# Substitutions in a minibinder against Ribonuclease HII

Target, Ribonuclease HII from Pseudomonadota: MVVAGCDEVGRGPLAGDVVAAAVILGDYIPQGLADSKKLSEKKRERLFPEIQSHAVAFAIGRASVNEIDELNILNASLLAMKRAVEALTVRPDHVLVDGNKLPTWDYSAEAVVGGDGTVPAISAASILAKVTRDQELIALDAQYPEYGFAKHKGYPTSQHMAAIKAHGILPIHRRSFGPIARLLNA

Starting minibinder: MSDRERRFERIQESLLARAREELRRRGGDPDAPDALADELGRILAPRDFTDEEWEAAVALFERLLR

Co-folded model of the target and the binder:
């Protein structure tokens, strides 16, 4: 029985994609797997290549800023997870999805409340998604250096909001999110 | 403590309590700052809010993401 774990990150930021990952683990389970948000950045960066080298398969799925604005953040995160599982080179017999909701799909699946802390394959997916999204925000920081994306990863910190006031709303900002929508209607 | 500061704290407490409740329902860790920040962003995304509410939310994000 081939089991995949799936999770997403990036529902809260004002900018950038929602990123999901799907992972099928092999016989070796990397030590130290946990909810990616509880691990230090250094520890997540160490585990990232270890997961990739020992997983039977893994894949990344995304929902763009435009898709977030068209769908809403909940449905965009489900879409990202669907894309991650669909991109696996090995079809899973069953999918364990973090949280309390499932994508609409043809897979046998189960939502696992708290799964990123209890199911190794979900924990691995959480780490892959987190590191991938963080790297994308670091790339956005290089493209838009005035905004501080490398540090705040798109969240509405004082630095981020001050930058928007000074330099404007970017194409990668989520226009449907209240803080951005409010500024557009001012 | 002024009335403005009292309202500011009440707004922060309300938003944080809602984020924690949603995390508990999903099985997330209500004490993990990054998880709270992500859930808070999701809660705020569809909302229309006052300048005072927004200022309180920004300060809360600053605390959670230090």
């Amino acid at each position: 029985m081939v089991v995949a774990g799936c999770d997403e990150v990036g529902r809260g930021p004002l900018a950038g994609d929602v990123v999901a990952a799907a992972v099928i683990l092999g016989d070796y389970i990397p030590q130290g797997l946990a909810d990616s948000k509880k691990l230090s950045e250094k520890k997540r960066e160490r585990l990232f290549p270890e997961i990739q080298s020992h997983a039977v398969a893994f894949a990344i799925g995304r929902a763009s800023v435009n898709e977030i604005d068209e769908l809403n953040i909940l449905n965009a995160s489900l879409l990202a997870m669907k894309r991650a599982v669909e991109a696996l080179t090995v079809r899973p017999d069953h999918v364990l999805v973090d949280g309390n909701k499932l994508p609409t799909w043809d897979y046998s699946a189960e939502a696992v409340v708290g799964g990123d802390g209890t199911v190794p394959a979900i924990s691995a997916a959480s780490i892959l998604a987190k590191v991938t999204r963080d790297q994308e925000l670091i790339a956005l920081d290089a493209q838009y250096p005035e905004y501080g994306f490398a540090k705040h990863k798109g969240y509405p910190t004082s630095q981020h909001m001050a930058a928007i006031k000074a330099h404007g709303i970017l194409p990668i900002h989520r226009r449907s999110f209240g803080p951005i929508a409010r500024l557009l209607n001012a | 403590m002024s009335d403005r500061e009292r309202r500011f704290e009440r707004i922060q407490e309300s938003l944080l309590a809602r984020a924690r409740e949603e995390l508990r329902r999903r099985g997330g860790d209500p004490d993990a700052p990054d998880a709270l920040a992500d859930e808070l962003g999701r809660i705020l995304a569809p909302r229309d809010f006052t300048d005072e509410e927004w200022e309180a939310a920004v300060a809360l994000f600053e605390r959670l993401l230090r």

All structures and outcomes here are computed predictions, not laboratory measurements.

## Round 1: tyrosine in place of Val58

Does a binder with tyrosine in place of Val58 outperform the starting design, our first reference?

Prediction: Yes, it outperforms the reference.

On binder helix 3, valine rests against only the target's Ser158. Tyrosine also reaches Pro156, Met161 and Pro179, nonpolar side chains that plausibly suit its broad ring. This variant becomes the reference.

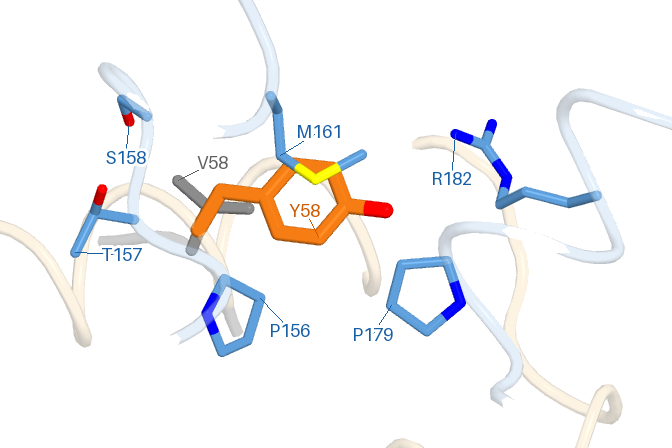
Tyrosine (orange) in place of Val58 (gray), with target Pro156, Ser158, Met161 and Pro179 (blue). Here and below, any dashes link polar atoms that lie close in one sampled model; the text follows the consensus of the predictions, so the two can differ.

## Round 2: lysine in place of Gly28

How would you rate lysine in place of Gly28?

Prediction: Beneficial, most likely.

This binder loop glycine only grazes target Lys37. Lysine forms salt bridges with target Asp98 and Asp116, suggesting that this acidic patch welcomes a positive charge. Lys28 is carried forward.

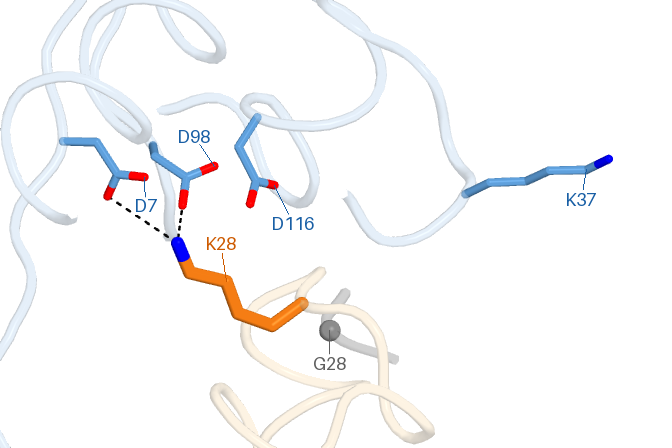
Lysine in place of Gly28, with target Asp7, Lys37, Asp98 and Asp116.

## Round 3: isoleucine in place of Tyr58, asparagine in place of Ala59

Does binding rise with isoleucine in place of Tyr58 and asparagine in place of Ala59?

Prediction: No, it falls sharply.

Isoleucine touches target Thr157, Ser158 and Met161 but misses both prolines, while asparagine finds no lasting partner. Losing the ring may be the cause, though the paired substitutions cannot be separated. The reference stands.

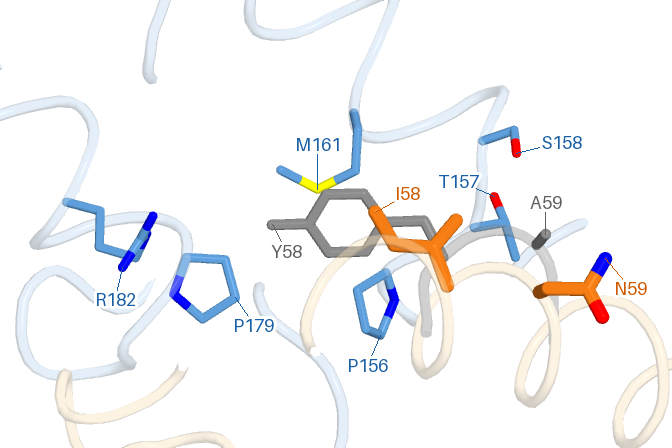
Isoleucine in place of Tyr58 and asparagine in place of Ala59, with target Pro156, Ser158, Met161 and Pro179.

## Round 4: valines in place of Arg42 and Ala45

Are valines in place of Arg42 and Ala45 harmful or helpful?

Prediction: Helpful, apparently.

On binder helix 2, Arg42 holds its positive charge near target Arg11. Valine still lies against Arg11, without the like charge, and adds target Ile73. Val45 keeps alanine's contact with target Phe177 and backbone hydrogen bond to Gly178. Reduced repulsion is plausible, but neither substitution earns sole credit. Both join the reference.

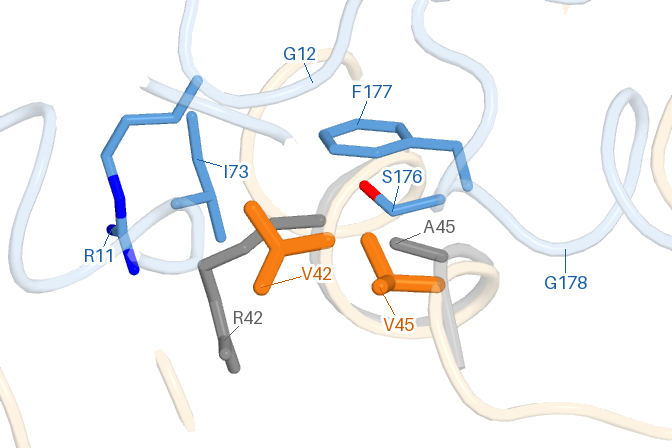
Valines in place of Arg42 and Ala45, with target Arg11, Ile73, Phe177 and Gly178.

## Round 5: leucine in place of Tyr58

Does leucine in place of Tyr58 leave binding better or worse?

Prediction: Much worse.

Leucine holds none of tyrosine's contacts with target Pro156, Ser158, Met161 and Pro179, and the binder shifts position. Being hydrophobic seems insufficient here without the ring's reach and shape. Tyrosine stays.

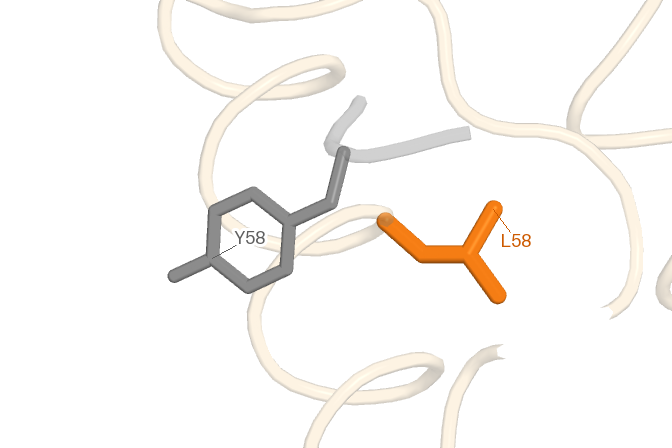
Leucine in place of Tyr58, with the old binder laid onto the new pose.

## Round 6: tyrosine in place of Gly41

Does a binder with tyrosine in place of Gly41 outperform the reference?

Prediction: No, it underperforms by a wide margin.

Glycine, on binder helix 2, skims target Gly12 and Phe177. Tyrosine presses against both and Pro179, and hydrogen bonds to the target backbone, but the binder's Val42, Leu44 and Tyr58 each lose a contact. Its bulk may wedge the surfaces apart. Glycine stays.

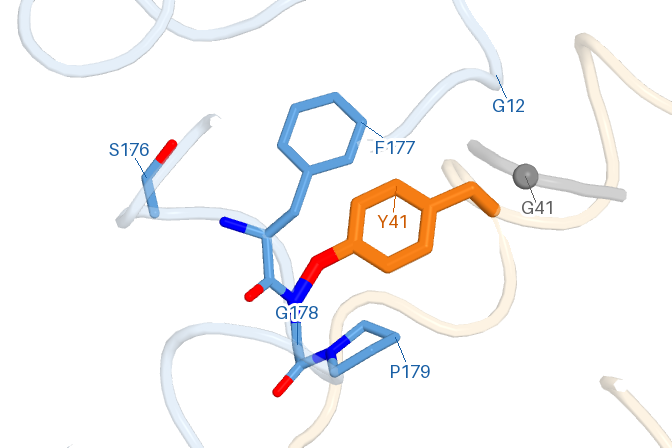
Tyrosine in place of Gly41, with target Gly12, Phe177, Gly178 and Pro179.

## Round 7: tryptophan in place of Ala35

How would you rate tryptophan in place of Ala35?

Prediction: Neutral, most likely.

Alanine, on binder helix 2, hardly reaches target Lys37, and tryptophan merely brushes target Asp116 and Ser126. Contacts gained and lost around the binder's loop may cancel out. The reference keeps alanine.

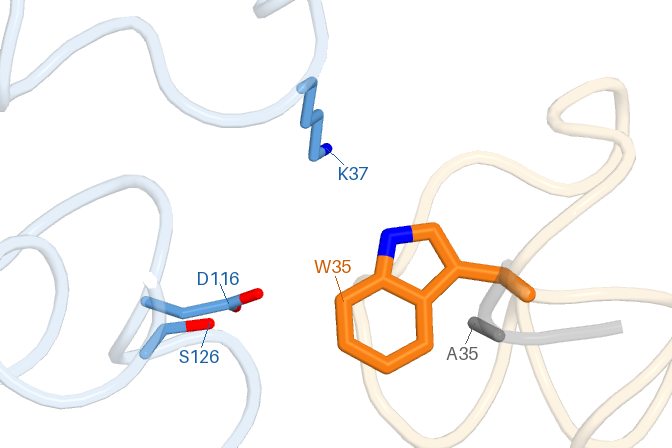
Tryptophan in place of Ala35, with target Lys37, Asp116 and Ser126.

## Round 8: arginine in place of Lys28

Does binding rise with arginine in place of Lys28?

Prediction: No, it stays flat.

In the current reference, lysine forms salt bridges with target Asp7 and Asp98. Arginine keeps both and adds Glu8, but loses contact with target Gly99. Either positive side chain seems to serve, and lysine remains.

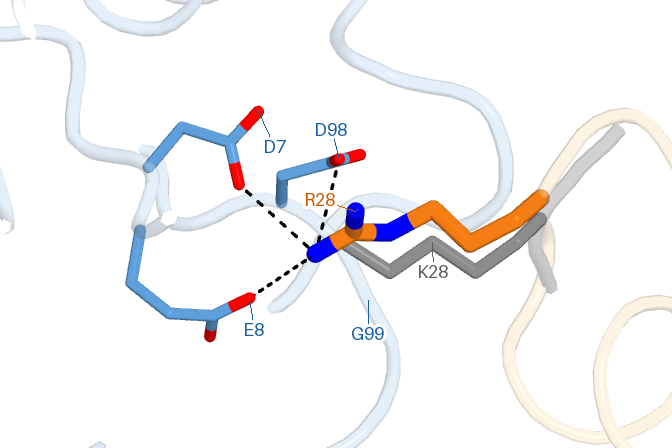
Arginine in place of Lys28, with target Asp7, Glu8, Asp98 and Gly99.

## Round 9: glutamate in place of Val45, methionine in place of Tyr58

Is glutamate in place of Val45, with methionine in place of Tyr58, harmful or helpful?

Prediction: Very harmful, apparently.

Glutamate preserves valine's contacts but brings a charge beside target Phe177. Methionine meets target Thr157 and Met161 and misses the prolines that tyrosine covers. Either substitution could contribute, and neither is kept.

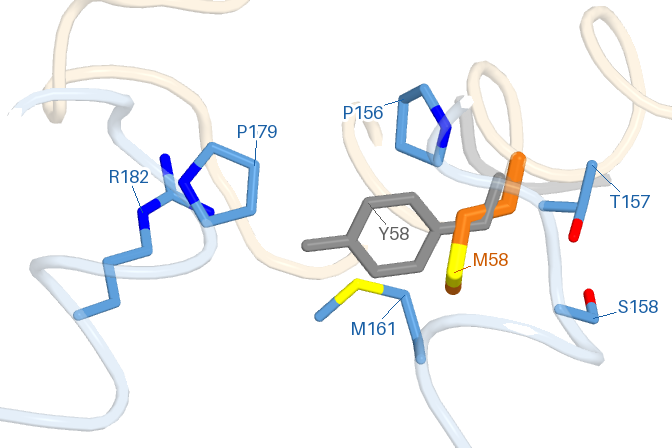
Methionine in place of Tyr58, with target Pro156, Thr157, Met161 and Pro179.

## Round 10: alanine in place of Val45, lysine in place of Glu62

Do alanine in place of Val45 and lysine in place of Glu62 leave binding better or worse?

Prediction: Worse.

Alanine retains the contacts with target Phe177 and Gly178. On binder helix 3, glutamate accepts hydrogen bonds from the backbone of target Ser158 and Gln159, which lysine cannot do; it only grazes Thr157. That loss, the reversed charge or the smaller alanine could matter. The reference stands.

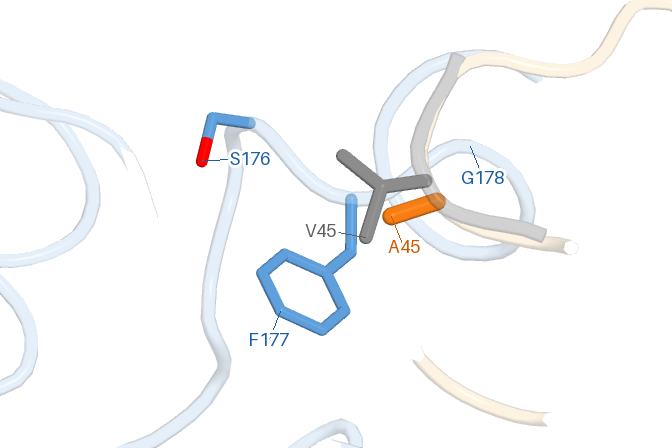
Alanine in place of Val45, with target Ser176, Phe177 and Gly178.

## Round 11: histidine in place of Arg25

Does a binder with histidine in place of Arg25 outperform the reference?

Prediction: No, performance is on par.

This position on binder helix 1 hydrogen bonds to target Asn100 through its backbone, which histidine supplies too. Arginine is retained.

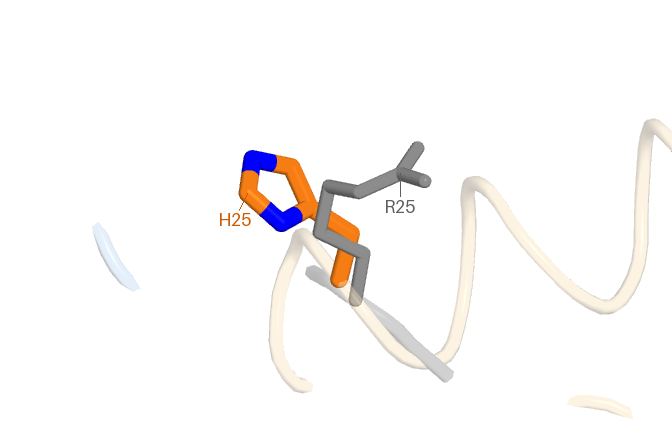
Histidine in place of the binder's Arg25.

## Round 12: glutamine in place of Arg25

How would you rate glutamine in place of Arg25?

Prediction: Neutral, most likely.

The bond to target Asn100 fades to a light touch, while binder Arg26 gains a salt bridge with target Glu8. The side chain at 25 appears to matter little. The reference is unchanged.

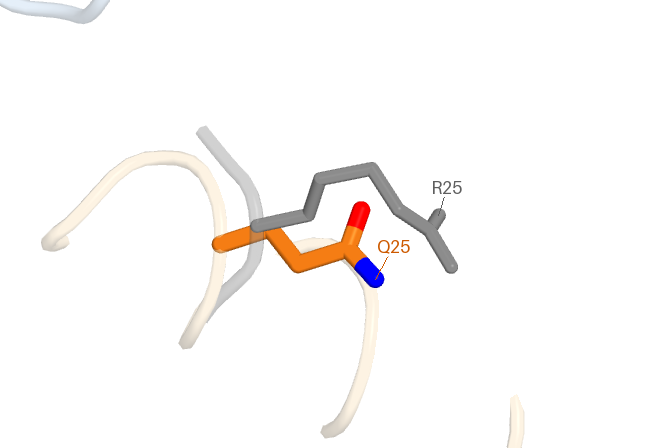
Glutamine in place of the binder's Arg25.

## Round 13: valine in place of Glu62

Does binding rise with valine in place of Glu62?

Prediction: No, it stays flat.

Valine still rests on target Thr157 but gives up the hydrogen bonds to Ser158 and Gln159. Those bonds therefore look dispensable, and their loss alone probably does not explain round 10. Glutamate stays.

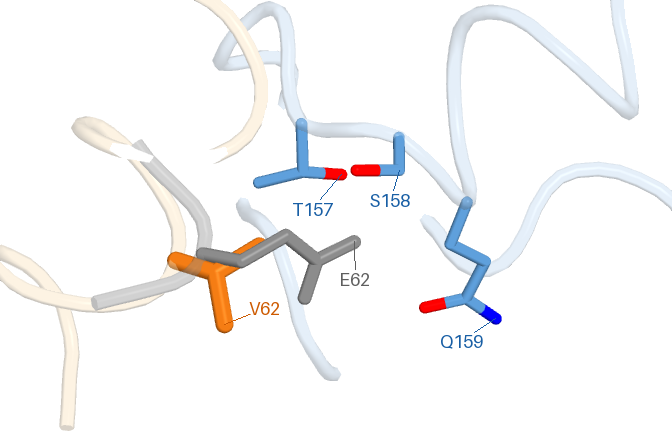
Valine in place of Glu62, with target Thr157, Ser158 and Gln159.

## Round 14: histidine in place of Gly27, leucine in place of Tyr58

Is histidine in place of Gly27, with leucine in place of Tyr58, harmful or helpful?

Prediction: Severely harmful, apparently.

In the reference, the binder's loop residue Gly27 shares a backbone hydrogen bond with target Gly114. The variant cannot be placed reliably on the target, so its contacts are unknown. Leucine alone is very costly in round 5 and could account for this, leaving histidine's effect unclear. Neither is kept.

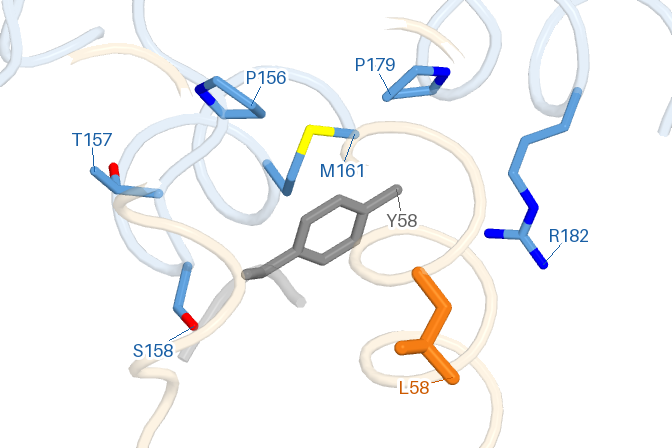
Leucine in place of Tyr58, with the variant laid onto the earlier pose beside target Pro156, Ser158, Met161 and Pro179.

## Round 15: phenylalanine in place of Asp29

Does phenylalanine in place of Asp29 leave binding better or worse?

Prediction: Neither; binding looks about equal.

This binder loop aspartate scarcely meets target Lys38, whereas phenylalanine leans on target Lys37. A flexible lysine may offer the ring little burial. Aspartate remains.

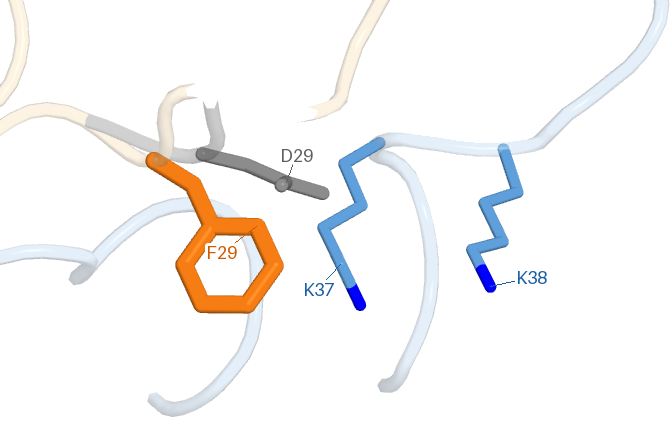
Phenylalanine in place of Asp29, with target Lys37 and Lys38.

## What the target wants from a binder

The best design in the series carries Lys28, Val42, Val45 and Tyr58, and is predicted to bind far better than the start.

Its sequence: MSDRERRFERIQESLLARAREELRRRGKDPDAPDALADELGVILVPRDFTDEEWEAAYALFERLLR

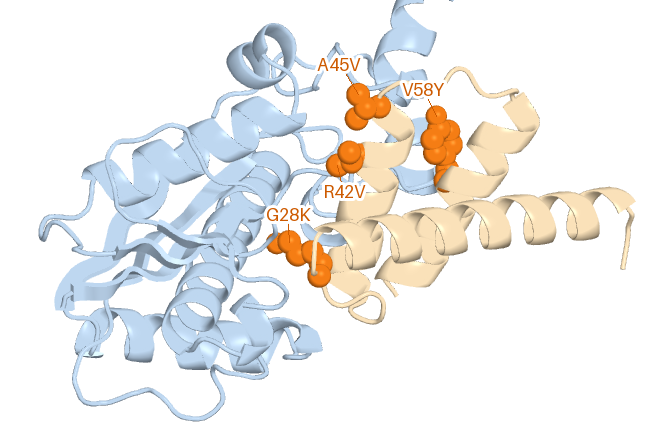
The final complex, target pale blue and binder pale orange, with side chains that differ from the start as orange spheres.

The predictions favor tyrosine at binder position 58, spanning target Pro156, Met161 and Pro179, and lysine or arginine at 28, facing target Asp7 and Asp98. They also favor valines at 42 and 45, taken as a pair, against target Arg11, Ile73 and Phe177.

Other binder residues support the modelled interface but go untested. Asp38 hydrogen bonds to the target backbone from Gly10 to Gly12, while Glu39 and Asp51 pair with target Arg11 and Arg182, respectively. The binder's Leu44, Trp54, Phe61 and Leu65 cover the target surface around Tyr155, Pro156 and Pro179.

Binder positions 25, 29 and 35 tolerate the substitutions tried, and 62 accepts valine, though lysine there fares worse when paired with alanine at 45. Above all, the predictions favor avoiding aliphatic replacements for Tyr58 and a bulky ring in place of Gly41.